The starting design is a helical minibinder of 70 residues that lays its first two helices against the chemotaxis protein CheY from Nitrobacteraceae.

Target sequence: MLNGSDPKTVVLVVEDEALLRMDAVDTIREAGFAVVEAADADAAIALIEGGNDIALVFTDLQLPGSMDGLTLAAAIKQRWPALKVIATSGDHDGGSAGRLPTGEPLLVKPYSNETLKRAIREAIDAG

Starting binder sequence: SRRRRRRYERLFRRLLRLPDTDFDKAYREFERFLEHLKAQGFNDEDDYRFLRREFRRLARERFGLERRFR

The predicted pose of the binder on its target:
Amino acid sequence: MLNGSDPKTVVLVVEDEALLRMDAVDTIREAGFAVVEAADADAAIALIEGGNDIALVFTDLQLPGSMDGLTLAAAIKQRWPALKVIATSGDHDGGSAGRLPTGEPLLVKPYSNETLKRAIREAIDAG
Amino acid sequence: SRRRRRRYERLFRRLLRLPDTDFDKAYREFERFLEHLKAQGFNDEDDYRFLRREFRRLARERFGLERRFR
């Protein structure tokens, strides 16, 4: 019997559309991860700075507010270089080859729940 | 499937009860979400008809907007 107090790896989901965010959160929890969520980049940065021990950020590139997801990914790479990032986008041009120009994995919308789970496990396992 | 249908009905209820949600915002998110579900293997016409019917029912309960779904 596993000890129920063992810490889970924490994933941060950054998505402004509530249905997509809630579905991603449920999917990632089903994969065995703890999840914190944000609707924009400012909230995401506050969670990262707040000591939540986040191992991976799954972020939409199209975020409202002062900072889009591409800028968020760049800020994370600069300030927290060990923090893994996976991006998602509805932009078909940005989705070619499954990676951002800066090298982070990219899931083009619409992505399947199984594709999301696999991407997160692969990113966590690589580190 | 029954499990996925129940999952999405639950999500629709949560969406429609968000404090800043109005009908037009919720409807736009619902339509974009249906496009997303296509990639998740939820692309059977009966399933889409079910989800549209359920969203319409829940939205009617929350907003009373029967004619907007005809």

On binder helix 1, R7 reaches target D23, T27 and E30, while L11, F12, R14 and L15 gather around target L19 and M22. Helix 2 runs from target E17, past L19 and L20, to the target loop bearing P110 and S112. All structures and outcomes here are computed rather than measured, so every statement about binding is a prediction.

The first variant, E29Y/E35G, is predicted to bind far worse than the start. Binder E29, on helix 2, hydrogen-bonds to the backbone of target A18 and L19, whereas E35 has no lasting contact. The variant cannot be placed reliably. A bulky tyrosine may fit poorly, or glycine may loosen the helix.

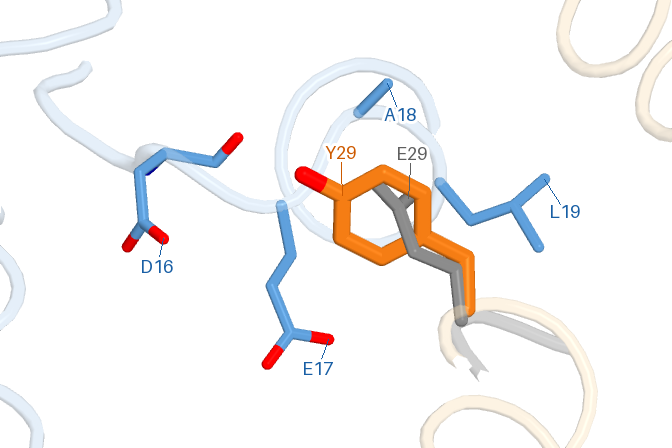
E29Y overlaid on the earlier pose near target E17, A18 and L19, with the old side chain gray, the new one orange and target residues blue. Each close-up shows one of several predicted models, with close polar atoms joined by dashes; some don't hold up in repeat predictions, and the text doesn't count them.

With H36F/Q40A, the modelled interface improves, and this variant becomes the incumbent. On helix 2, H36 rests against target L20 and P110; phenylalanine keeps these partners and adds K109 and Y111. Alanine gives up the contact of Q40 with target S112 and only grazes P110 and Y111. A nonpolar ring plausibly suits this largely hydrophobic patch, although neither mutation is tested alone.

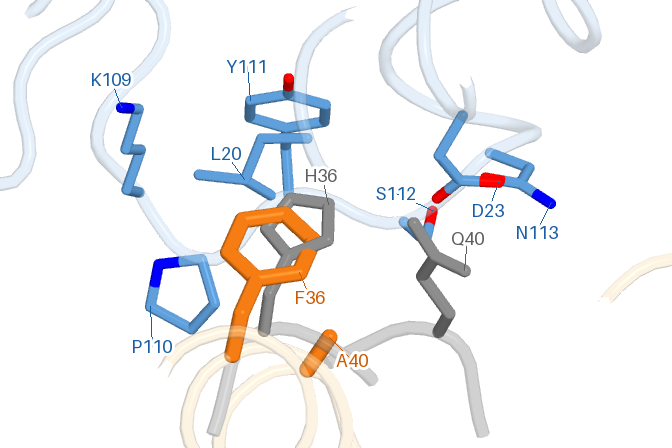
H36F/Q40A beside target L20, K109, P110, Y111 and S112.

R7P/A40I is predicted to destabilize the complex severely. Binder R7 forms salt bridges with target D23 and E30 and hydrogen bonds to T27 and the D23 backbone. Proline offers none of this and may distort helix 1, while isoleucine adds bulk beside the target loop. No dependable pose emerges.

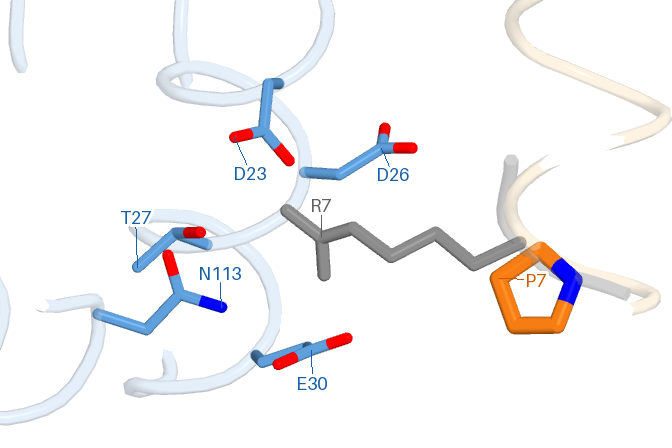
R7P superimposed on the earlier pose, with target D23, T27 and E30.

For R7Y alone, predicted binding is far weaker, and the binder's placement is uncertain. Tyrosine can donate a hydrogen bond but has no positive charge, which suggests that arginine's pairing with target D23 and E30 matters.

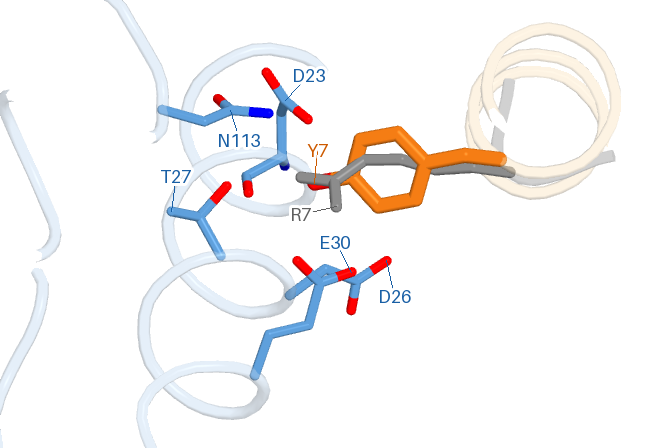
R7Y set on the earlier pose, facing target D23, T27 and E30.

Under L11R/F50R, the modelled interface deteriorates sharply. Binder L11 lies against target M22 and D23, while F50, on helix 3, makes no consistent target contact. The variant has no convincing docked arrangement. Arginine may spoil the packing at position 11, disturb the binder's fold at position 50, or both.

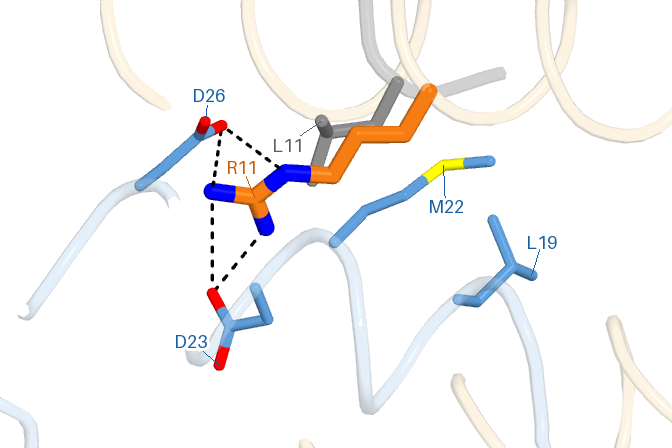
L11R near target L19, M22, D23 and D26.

L11Y is predicted to stabilize the complex and joins the incumbent. Tyrosine preserves leucine's packing against target M22 and D23, extends it to D26, and hydrogen-bonds to both aspartates and the M22 backbone. Binder E29 also gains packing against target L19. A ring tipped with a hydroxyl appears well matched to a surface where methionine adjoins carboxylates.

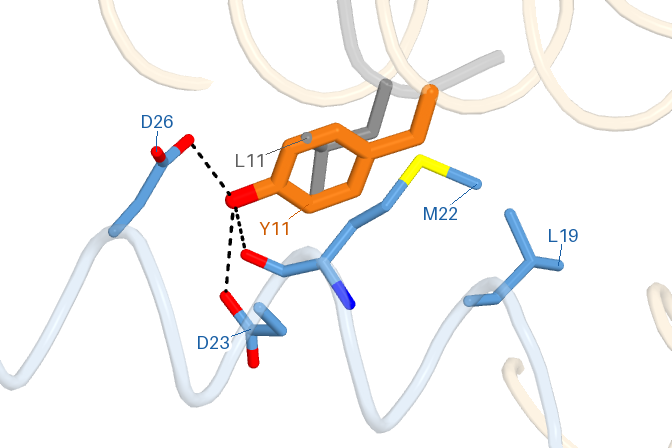
L11Y with target M22, D23 and D26.

Predicted binding is greatly reduced by R7V. Valine is short and nonpolar, unable to replace arginine's bonds to target D23, T27 and E30, and their loss probably explains why no clear binding mode remains.

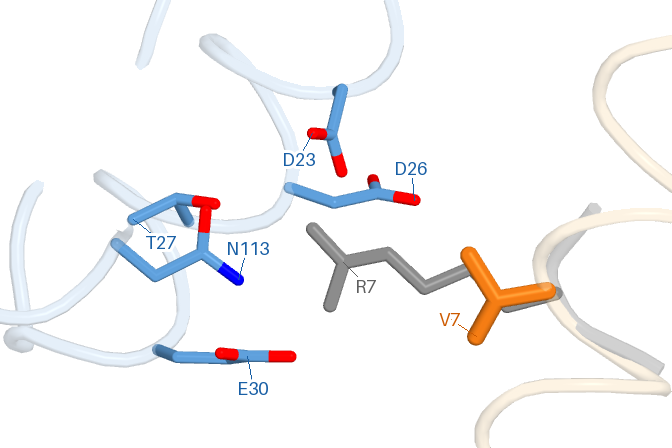
R7V overlaid on the earlier pose beside target D23, T27 and E30.

The Y11R variant is predicted to bind much worse. A reliable pose disappears along with tyrosine's packing and hydrogen bonds. Target D23 and D26 might seem to invite arginine, but opposite charge is apparently no substitute for fit here. This substitution may also have contributed to the L11R/F50R result.

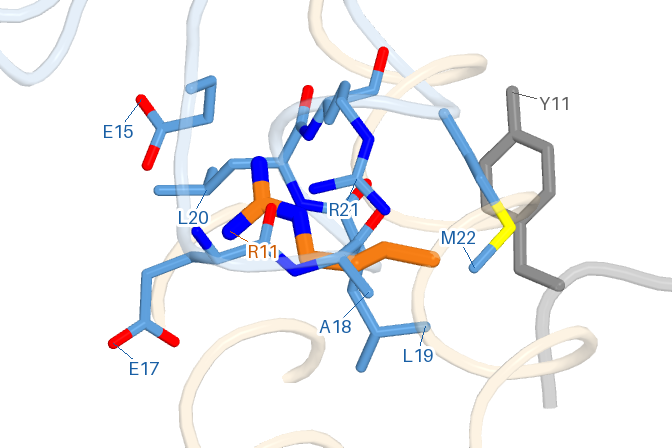
Y11R superimposed on the earlier pose, with target E17, A18, L19 and M22.

R7N makes predicted binding far weaker, leaving the binder without a settled position. Asparagine is polar, but it is neutral and probably too short to span target D23, T27 and E30 as arginine does.

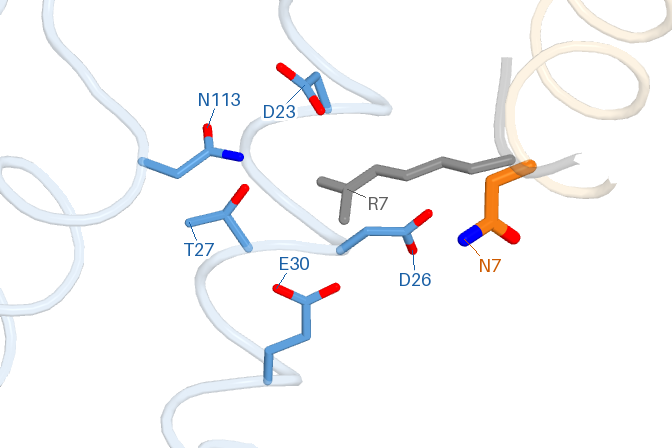
R7N placed on the earlier pose near target D23, T27 and E30.

The modelled interface deteriorates greatly with R7Y/F33I, and no trustworthy pose is found. Besides losing the arginine's salt bridges, the variant removes the helix 2 ring that covers target L19, L20 and D23. Since R7Y alone already causes a large loss, the effect of isoleucine cannot be judged.

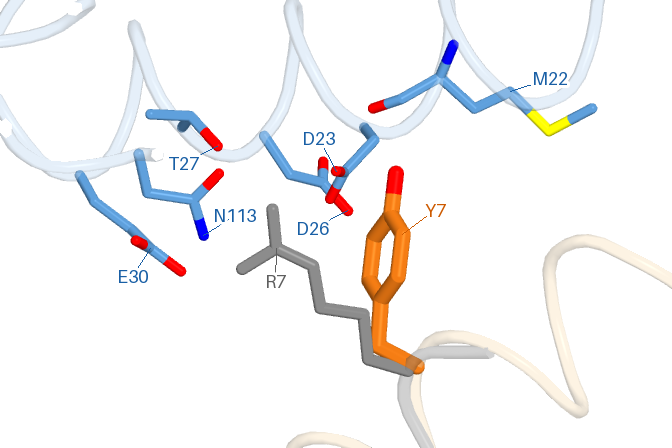
R7Y overlaid on the earlier pose among target M22, D23, T27 and E30.

R14L/E29Q is predicted to destabilize the complex markedly. The binder shifts: L14 does not maintain the contact of R14 with target M22, and Q29 merely brushes target L19, without glutamate's backbone hydrogen bonds. Binder Y11 also loses its bond to the target M22 backbone. Either mutation could initiate this movement.

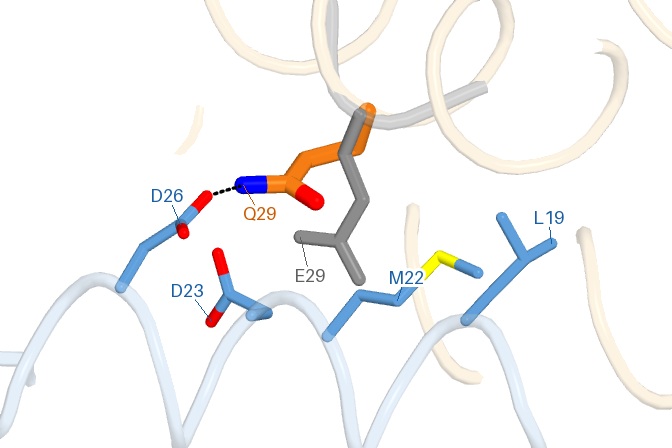
E29Q with the old binder laid onto the new pose, showing target L19, M22, D23 and D26.

With A39G, predicted binding is improved, and the mutation is carried forward. Alanine at this helix 2 position sits against target P110, which glycine scarcely reaches. Removing the methyl group may ease the approach to the loop, but the contacts do not explain the gain.

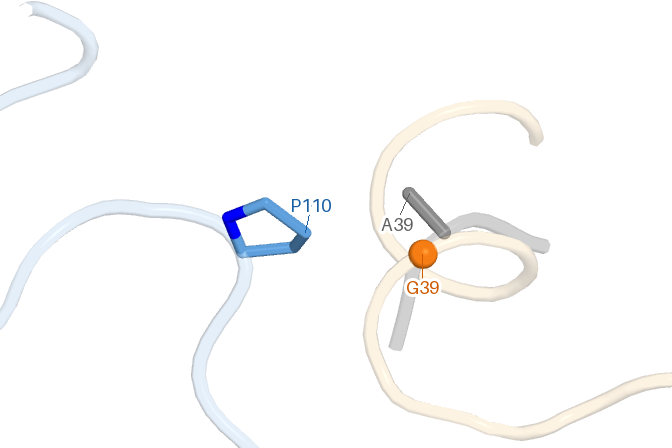
A39G next to target P110.

E29S/N43I is predicted to bind far worse than the new incumbent. Serine trades glutamate's packing and backbone hydrogen bonds for a hydrogen bond to target E17. Binder loop position 43 has no persistent target contact before or after, though neighboring F42 now meets target S112 and N113. These new contacts evidently do not offset the cost of the pair.

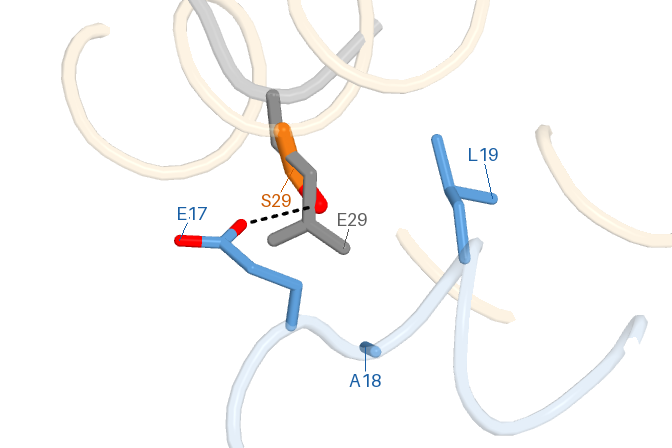
E29S beside target E17, A18 and L19.

F42E leaves predicted binding essentially unchanged, and the incumbent stays. Unlike phenylalanine, glutamate at this loop position engages target S112 and N113 and hydrogen-bonds to the N113 backbone. The cost of stripping water from a carboxylate may cancel that benefit.

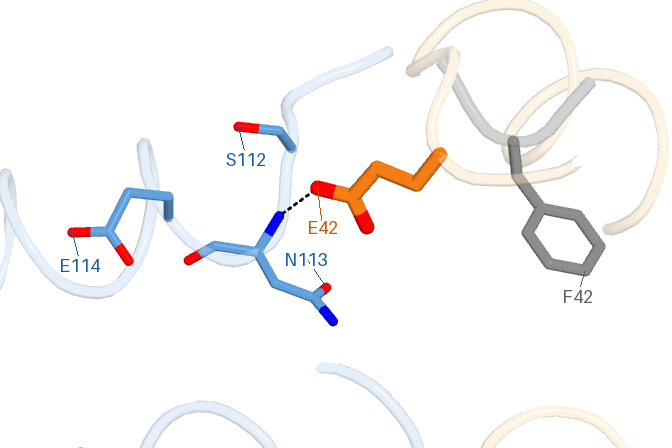
F42E with target S112, N113 and E114.

For E29S alone, predicted binding is about the same, so glutamate is retained. Serine only skims target E17 and L19. It loses the bonds to the target A18 and L19 backbone but also removes a negative charge close to E17, and these effects may balance. The large loss with E29S/N43I therefore points to N43I or to the combination.

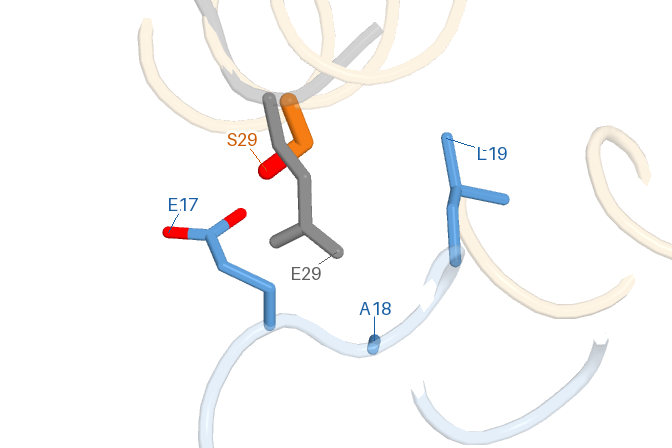
E29S facing target E17, A18 and L19.

D24E has little effect on the modelled interface and is not kept. Neither acid at this helix 2 position holds a contact with the target, so the extra length presumably goes unused.

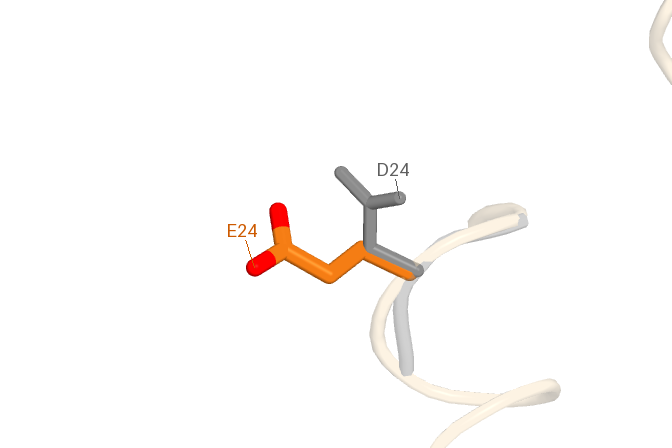
D24E, with no target residue near enough to draw.

Predicted binding is much weaker with R7L/E29L, and the pose becomes uncertain. The leucines can reproduce neither the salt bridges of binder R7 nor the hydrogen bonds from E29 to the target backbone. Given the other replacements at position 7, losing arginine is probably sufficient explanation.

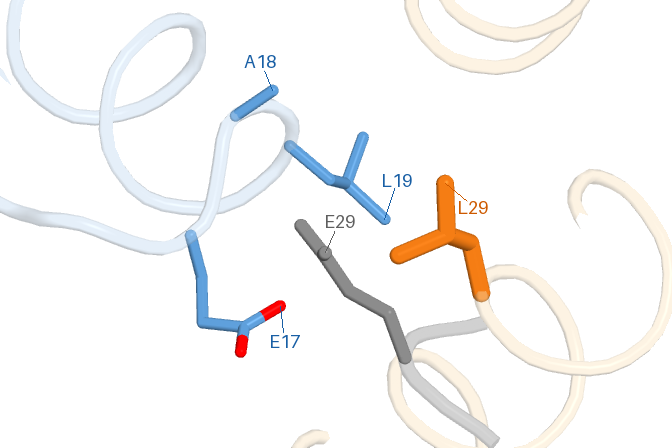
E29L near target E17, A18 and L19.

K38M is predicted to bind about as well as the incumbent, which stands. Neither lysine nor methionine at this helix 2 position steadily engages the target, consistent with the charge mattering little there.

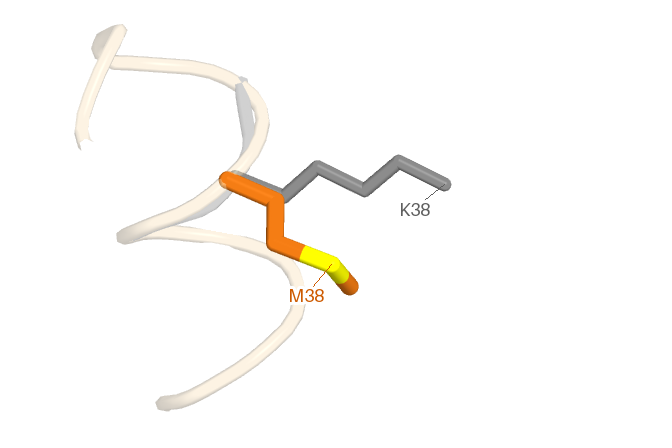
K38M, with no target residue within drawing range.

The best design overall is L11Y/H36F/A39G/Q40A, which has a confidently modelled interface and is predicted to bind far better than the start.

Final binder sequence: SRRRRRRYERYFRRLLRLPDTDFDKAYREFERFLEFLKGAGFNDEDDYRFLRREFRRLARERFGLERRFR

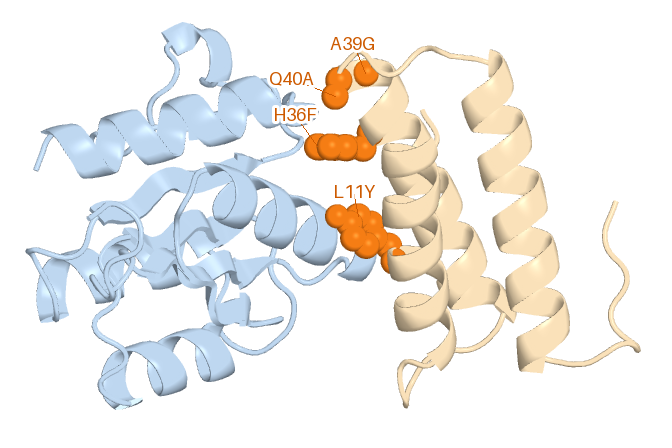
The final complex, with the target pale blue, the binder pale orange and side chains that differ from the start as orange spheres.

Against this target, the predictions favor a binder that covers the hydrophobic surface while pairing with the acids around it. On helix 1, that means arginine at position 7 for target D23, T27 and E30, and tyrosine at position 11 for target M22, D23 and D26. In the final model, binder R10 and R32 form salt bridges with target D26 and E17, respectively. Binder F12, L15 and F33 enclose target L19, and R14 lies against target M22, though none is varied alone. Toward the target's P110 loop, the favored arrangement is phenylalanine at position 36 with small residues at 39 and 40.

Serine at binder position 29, glutamate at 24 or 42, and methionine at 38 are tolerated without predicted gain. The predictions disfavor every tested replacement of R7, as well as arginine at position 11. They also argue against E29Y/E35G, R14L/E29Q and E29S/N43I, with suspicion in the last pair falling on the loop isoleucine.